Biochemist: The target is a DUF4397 domain-containing protein from Bacteroidales: MRTFLKIGLCLLLAAGFFACEKDETPTTGRVKVSCKSSDGLKSFIIYTDVEPPKNIIYTKENPQDNFSVDFNPGNYIYTFVKSSGTSSGLEMFQIRAGRTTKISYNNGSPTIDY

The starting nanobody, numbered sequentially, is: QVQLQESGGGLVQAGGSLRLSCAASGSILSASIMTWYRQAPGKQREWVATMLPGGKLYYASSVEGRFTLSRDNAKNTVYLQMNSLKPEDTAVYYCNLTDSTGEYWGQGTQVTVSS

The predicted pose of the binder on its target:
């Protein structure tokens, strides 16, 4: 009866309550990655926030187009790897609960927008 | 299942060289973090070197300039070329692979450097 009591209680017991609905807090954040097939990418990788990285938490193989991934909030490191085998370098970033972080390959000069 | 098989250890005189190999199955090396550790008797396990999927290399200061990581993707094998070996390099060397599914260890290979 909690859900019905929450809605029904707000209707039935409104005199004693301001906002009887509880706020639904997201438990994950989103990363949207912008890239194109012409970028020649072999992979996009997210590591844990240590250097040298010891763990991979996500790999997108052969990204040809924009994509997104959801993960637990925290501090991370991303990189792009080209088919040639070179990387864009390691970049620290943050995943925030209920928010979207945007990472763009930007022709080999990656950018991030929070 | 991911399995790692180390080889190339042995006995060598100070100043000599050895090449360690770590062959992987069940995972793609070029998509994994590959790390060498070593452990001498009575000491804690020590980080030696790491190779990232994009080819970036890291070395412990004690081995930088003497040890070189490389990879043969066709054989799914990583190599640790150890030159100018010293008695303090004596240890069991362990290969470690980390991918998106987990962390995996080899059985280790003994390297002994005599003075």
């Amino acid at each position: 009866m909690r859900t019905f009591l929450k809605i029904g209680l707000c209707l039935l017991l409104a005199a004693g309550f301001f906002a009887c609905e509880k706020d639904e807090t997201p438990t994950t954040g989103r990363v949207k990655v912008s890239c194109k097939s012409s970028d020649g990418l072999k992979s996009f990788i997210i590591y844990t926030d240590v250097e040298p990285p010891k763990n991979i938490i996500y790999t997108k193989e052969n990204p040809q187009d924009n994509f997104s991934v959801d993960f637990n909030p925290g501090n991370y490191i991303y990189t792009f790897v080209k088919s040639s085998g070179t990387s864009s370098g390691l970049e620290m970033f943050q995943i925030r609960a209920g928010r979207t972080t945007k990472i763009s390959y930007n022709n080999g000069s990656p950018t991030i927008d929070y | 299942q991911v399995q790692l098989q180390e080889s190339g250890g042995g006995l060598v005189q100070a100043g000599g060289s050895l090449r360690l190999s770590c062959a992987a199955s069940g995972s793609i090396l070029s998509a994994s973090i590959m790390t060498w550790y070593r452990q001498a008797p009575g000491k804690q396990r020590e980080w030696v070197a790491t190779m990232l999927p994009g080819g970036k290399l890291y070395y412990a200061s004690s081995v930088e300039g003497r040890f070189t990581l490389s990879r043969d993707n066709a054989k799914n094998t990583v190599y640790l070329q150890m030159n100018s070996l010293k008695p303090e390099d004596t240890a069991v060397y362990y290969c470690n692979l980390t991918d998106s599914t987990g962390e995996y260890w080899g059985q280790g290979t003994q390297v002994t450097v005599s003075s």

Structural biologist: All structures and binding effects here are predicted rather than measured.

Biochemist: What does K56I do in the binder's CDR2?

Structural biologist: Lys56 forms a salt bridge with target Glu51. The mutant ranks far better and becomes the working design. The isoleucine rests against target Ser87 and Leu90, and binder Gly54 gains a backbone-to-backbone hydrogen bond with that serine. Nonpolar packing here apparently outweighs the charge pair.

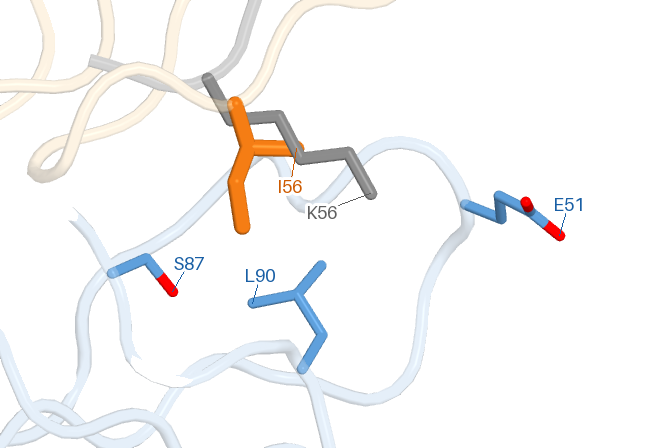
K56I beside target Glu51, Ser87 and Leu90, with the old side chain gray, the new one orange and target residues blue. The close-ups each come from a single predicted structure, whose polar contacts are dashed; a bond that most other predictions lack is treated as absent in the text.

Biochemist: Binder Leu52 touches target Pro53 and Leu90. What about L52H?

Structural biologist: Predicted affinity falls sharply, and no reliable pose emerges. Histidine may be too polar for this patch.

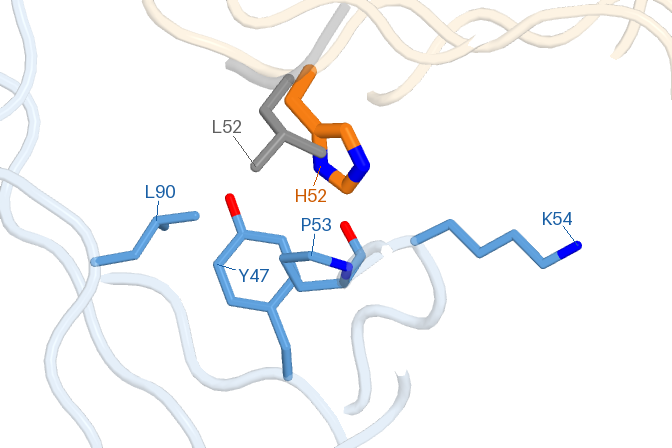
L52H near target Pro53 and Leu90.

Biochemist: And G54S+Y58A?

Structural biologist: Gly54 bonds to target Ser87, while binder Tyr58 lies against target Glu51, Pro52 and Pro53. The pair ranks far worse and cannot be placed confidently. Losing either glycine's flexibility or the aromatic ring could be responsible.

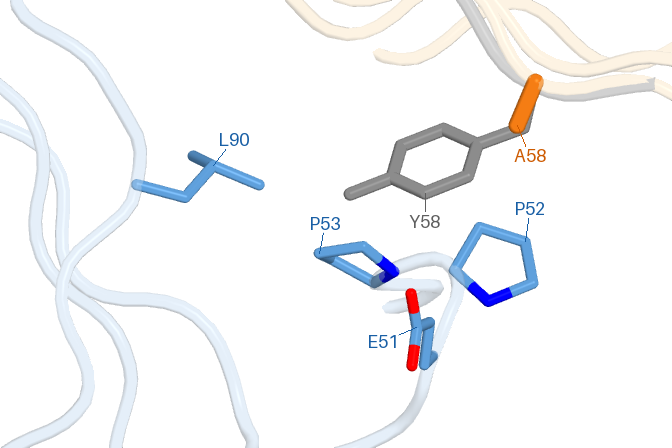
Y58A laid onto the earlier pose, with target Glu51, Pro52 and Pro53.

Biochemist: The binder's own Pro53 meets target Ile45 and Tyr47. How does P53M fare?

Structural biologist: The modelled interface deteriorates badly. Methionine reaches target Ile45 and Val81 but leaves Tyr47, and new contacts from binder Ser30 and Ala31 do not compensate. Proline's compact ring probably both fits the site and shapes the loop.

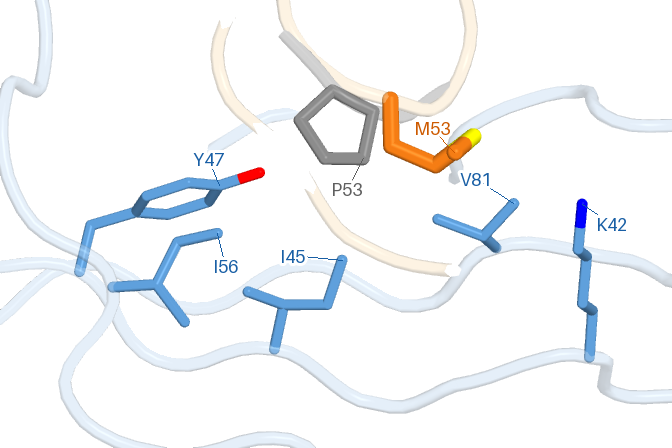
P53M with target Ile45, Tyr47 and Val81.

Biochemist: What happens with I33L, in CDR1?

Structural biologist: Ile33 contacts target Tyr47, Lys54, Asn55 and Ile56. The ranking hardly moves, so isoleucine stays. Leucine keeps only Lys54 and Ile56 of these, but gains elsewhere, including hydrogen bonds from binder Ser30 to target Lys42 and Ser43, may offset the losses.

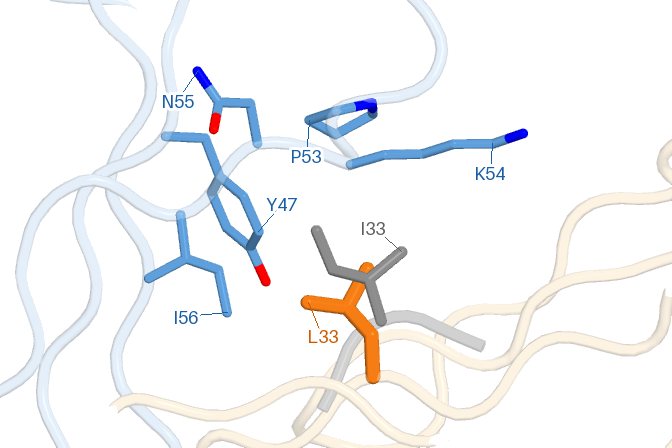
I33L among target Tyr47, Lys54, Asn55 and Ile56.

Biochemist: G54V+Y58W again alters the residues facing target Ser87 and the Glu51 to Pro53 stretch. What follows?

Structural biologist: The predicted effect is strongly negative, with no dependable binding arrangement. Valine might strain the loop or tryptophan might crowd the target; the two cannot be separated here.

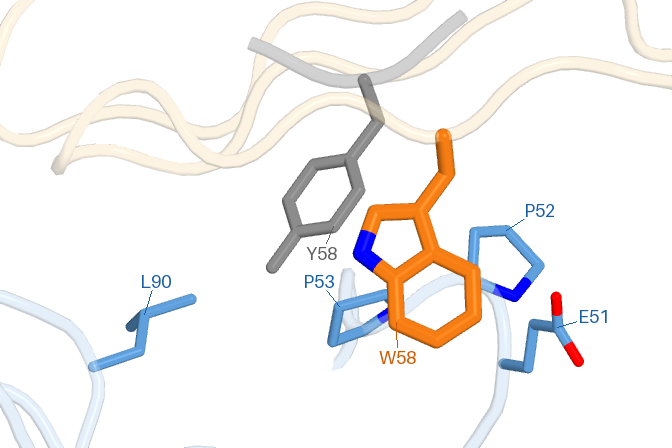
Y58W beside target Glu51, Pro52 and Pro53.

Biochemist: And P53W, where the proline sits on target Ile45 and Tyr47?

Structural biologist: It ranks far worse, and its placement is uncertain. As with methionine, a larger side chain seems a poor substitute for the small, rigid ring.

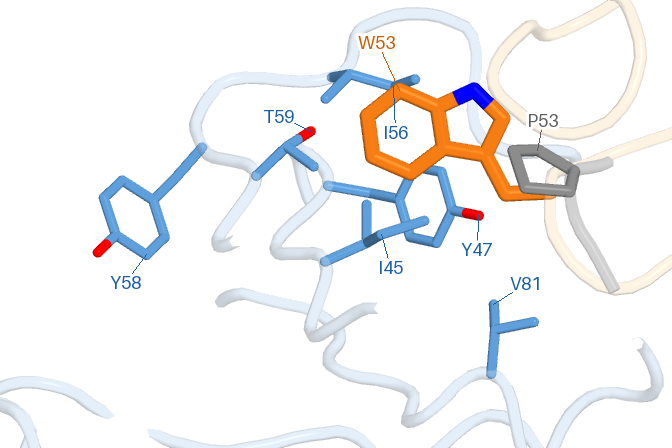
P53W laid onto the earlier pose, near target Ile45 and Tyr47.

Biochemist: I33G removes the side chain that meets target Tyr47 and Lys54 through Ile56. What is the result?

Structural biologist: The modelled interaction gets much weaker, leaving no convincing pose. Glycine presumably gives up packing that leucine partly preserves.

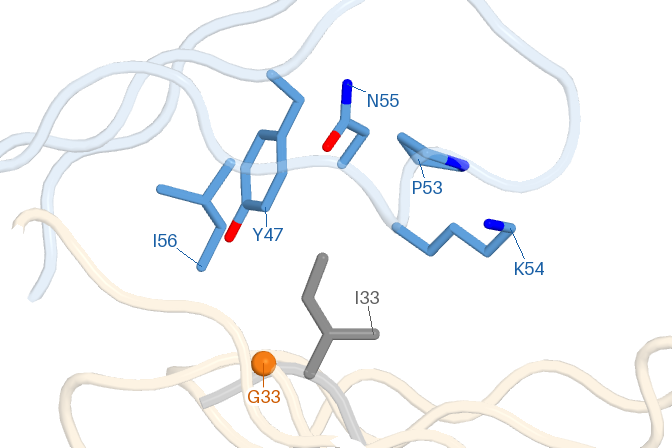
I33G with target Tyr47 and Lys54 through Ile56.

Biochemist: What about S100L, in CDR3?

Structural biologist: Ser100 only grazes target Ile56. Predicted affinity rises, and the replacement joins the working design. Leucine nestles against target Ile56 and Ile57, probably covering nonpolar surface that serine leaves exposed. Binder Ser30 also gains a hydrogen bond to target Glu61.

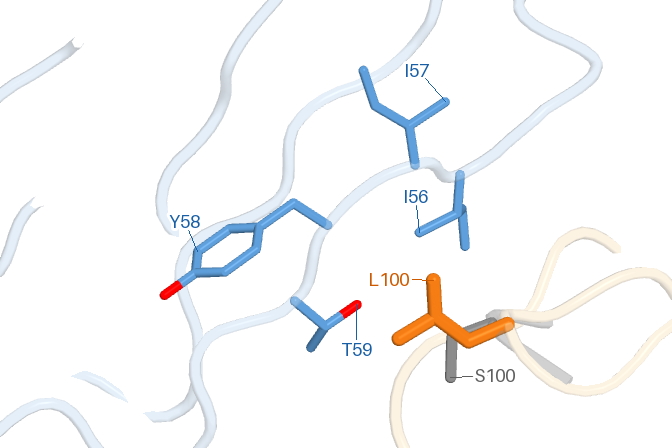
S100L alongside target Ile56 through Thr59.

Biochemist: Binder Thr98 hydrogen-bonds to the backbone of target Lys54. Does T98N matter?

Structural biologist: The predicted effect is about neutral, so threonine remains. Asparagine keeps that bond and adds one to target Asn55, while binder Leu100 reaches target Tyr58. The added bond may merely repay the cost of displacing water.

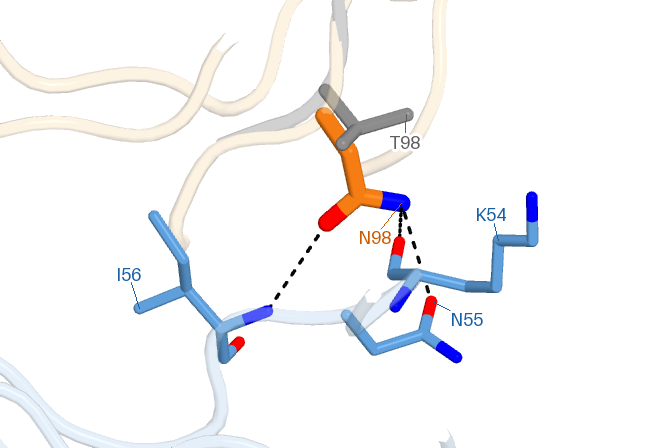
T98N near target Lys54 and Asn55.

Biochemist: How does L52H behave in this newer working design, where Leu52 touches target Tyr47, Pro53 and Leu90?

Structural biologist: Again it ranks far worse. The binder sits differently, with histidine only brushing target residues such as Ile45, Tyr47 and Val81. That suggests leucine helps hold the pose.

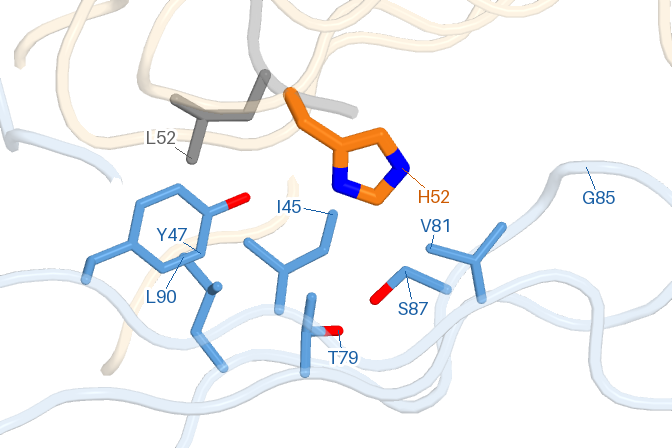
L52H with target Ile45, Tyr47, Val81 and Ser87.

Biochemist: And L52Y, against those same leucine partners?

Structural biologist: The modelled interaction gets weaker. Tyrosine retains all three and bonds to the backbone of target Pro53, but binder Gly54 loses its bond to target Ser87, and binder Trp47 and Tyr58 each lose a contact. The larger ring likely displaces its neighbours.

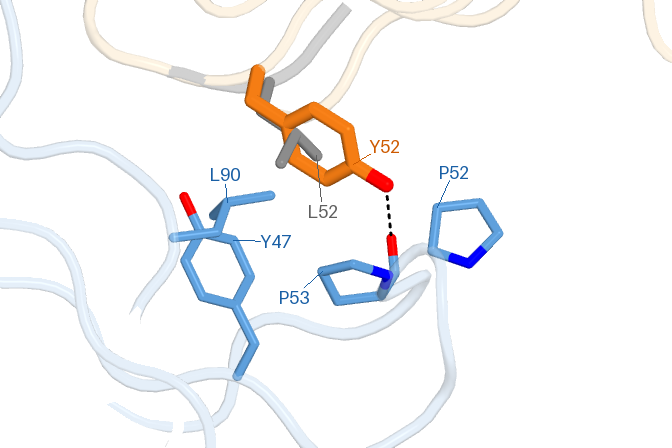
L52Y beside target Tyr47, Pro53 and Leu90.

Biochemist: What does the combination I33L+T98N give?

Structural biologist: Ile33 lies on target Tyr47 and Lys54 through Ile56, and Thr98 bonds to that lysine's backbone. Predicted affinity falls, although each replacement alone is roughly neutral. Leucine trades target Asn55 for Pro53, and asparagine bonds to Asn55 instead of the backbone. Two adjustments against one target loop may interfere with each other.

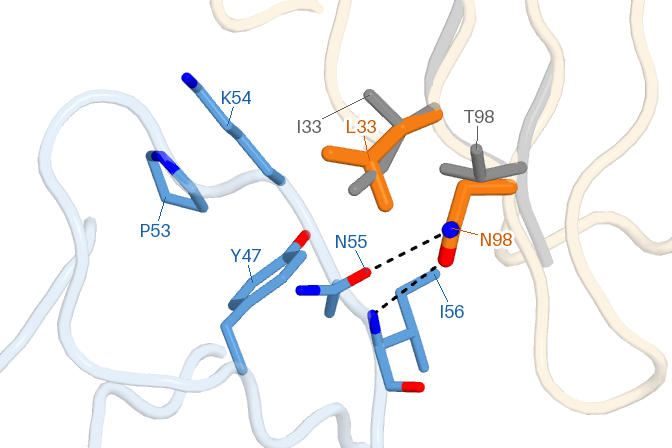
I33L+T98N with target Tyr47 and Pro53 through Ile56.

Biochemist: Binder Leu100 covers target Ile56 and Ile57. How about L100W?

Structural biologist: This mutant ranks much worse and yields no trustworthy complex. Tryptophan may be too bulky there.

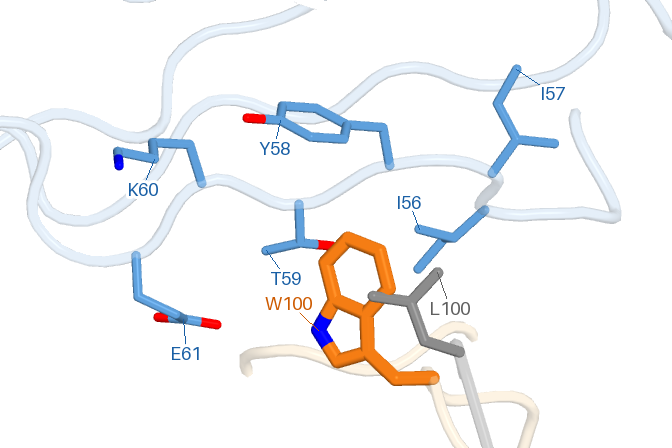
L100W laid onto the earlier pose, with target Ile56 through Glu61.

Biochemist: And A31D+S32N, in CDR1?

Structural biologist: Ala31 touches target Ile45, while Ser32 skims target Ile56. The modelled interface improves, and both replacements enter the working design. Asp31 forms a salt bridge with target Lys42, hydrogen-bonds to Ser43 and contacts Ile45 and Thr59; binder Asn32 remains peripheral. Binder Leu100 gains target Tyr58, while binder Ser30 loses its bond to target Glu61. Aspartate's charge pairing is a plausible cause, but neither replacement is seen alone.

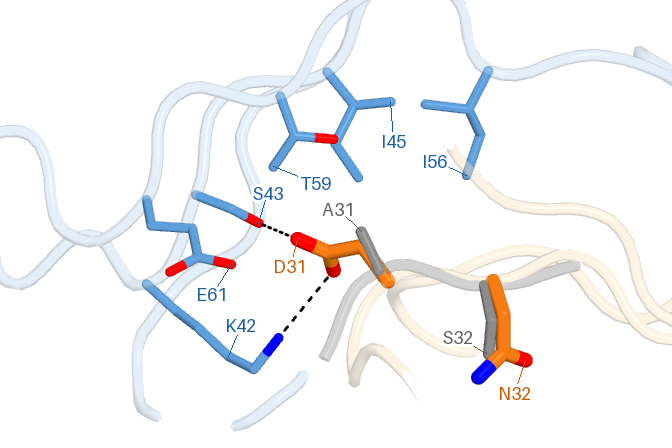
A31D+S32N near target Lys42, Ser43, Ile45, Ile56 and Thr59.

Biochemist: Leu100 now spans target Ile56 through Thr59. What does L100E do?

Structural biologist: Predicted affinity falls steeply. Glutamate hydrogen-bonds to target Thr59 and still meets Ile56, but abandons Ile57 and Tyr58, and binder Asp31 loses several contacts. A charge seems ill suited to this largely hydrophobic stretch.

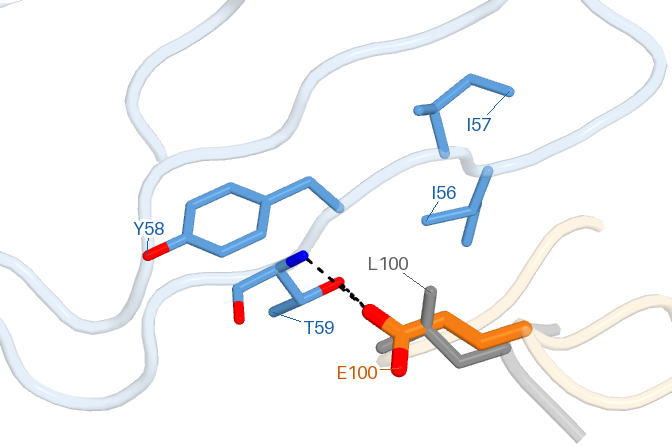
L100E alongside target Ile56 through Thr59.

Biochemist: What about G54L, at the backbone bond to target Ser87?

Structural biologist: The modelled interface deteriorates severely. Leucine finds target Val81 and Gly85, but the bond disappears and binder Ile56 parts from target Ser87 and Leu90. Glycine probably permits a close approach that side chains obstruct, consistent with both earlier double mutants here.

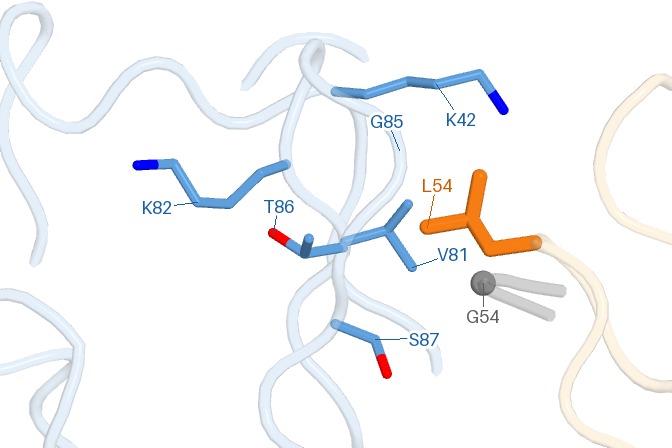
G54L with target Val81, Gly85 and Ser87.

Biochemist: Binder Tyr58 contacts target Glu51, Pro52, Pro53 and Leu90. And Y58L?

Structural biologist: The predicted effect is negative. Leucine scarcely reaches the two prolines, and binder Thr50 and Pro53 each lose a contact. A flat aromatic face likely suits the target's proline rings better.

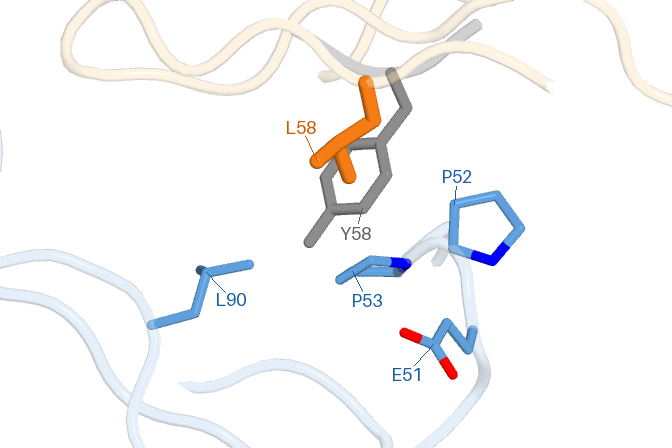
Y58L beside target Glu51, Pro52, Pro53 and Leu90.

Biochemist: How does L52V fare, with Leu52 now on target Pro53 and Leu90?

Structural biologist: It ranks worse. Valine keeps the proline contact but appears too short to reach target Leu90.

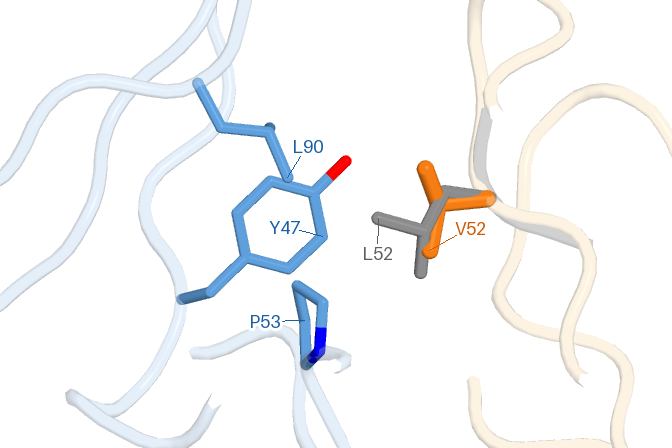
L52V near target Tyr47, Pro53 and Leu90.

Biochemist: Which design comes out best overall?

Structural biologist: The one carrying A31D+S32N+K56I+S100L, which ranks far better than the start and has a confidently predicted interface: QVQLQESGGGLVQAGGSLRLSCAASGSILSDNIMTWYRQAPGKQREWVATMLPGGILYYASSVEGRFTLSRDNAKNTVYLQMNSLKPEDTAVYYCNLTDLTGEYWGQGTQVTVSS

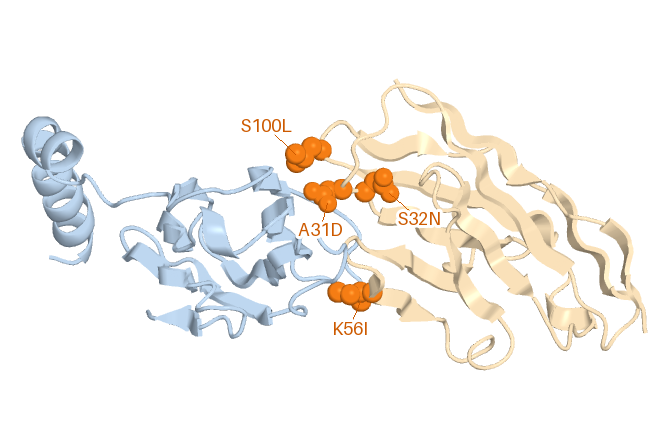
The final complex, with the target pale blue, the binder pale orange and side chains that differ from the start as orange spheres.

Biochemist: What does this target want from a binder?

Structural biologist: The predictions favor a snug, largely nonpolar CDR2. That means binder Leu52 and Ile56 around target Leu90, binder Pro53 on target Ile45 and Tyr47, and Gly54 for the backbone bond to target Ser87. Binder Tyr58 covers the target's proline pair, supported by Trp47 and Thr50.

Elsewhere they favor aliphatic Ile33 and Leu100 around target Ile56, and Thr98 bonding to the target's Lys54 backbone. Asp31, introduced together with Asn32, supplies a negative charge opposite target Lys42.

They disfavor histidine, tyrosine or valine at binder position 52, bulk at 53 or 54, glycine at 33, losing the ring at 58, and glutamate or tryptophan at 100. Extra hydrogen bonds bring little predicted benefit when they cost existing packing.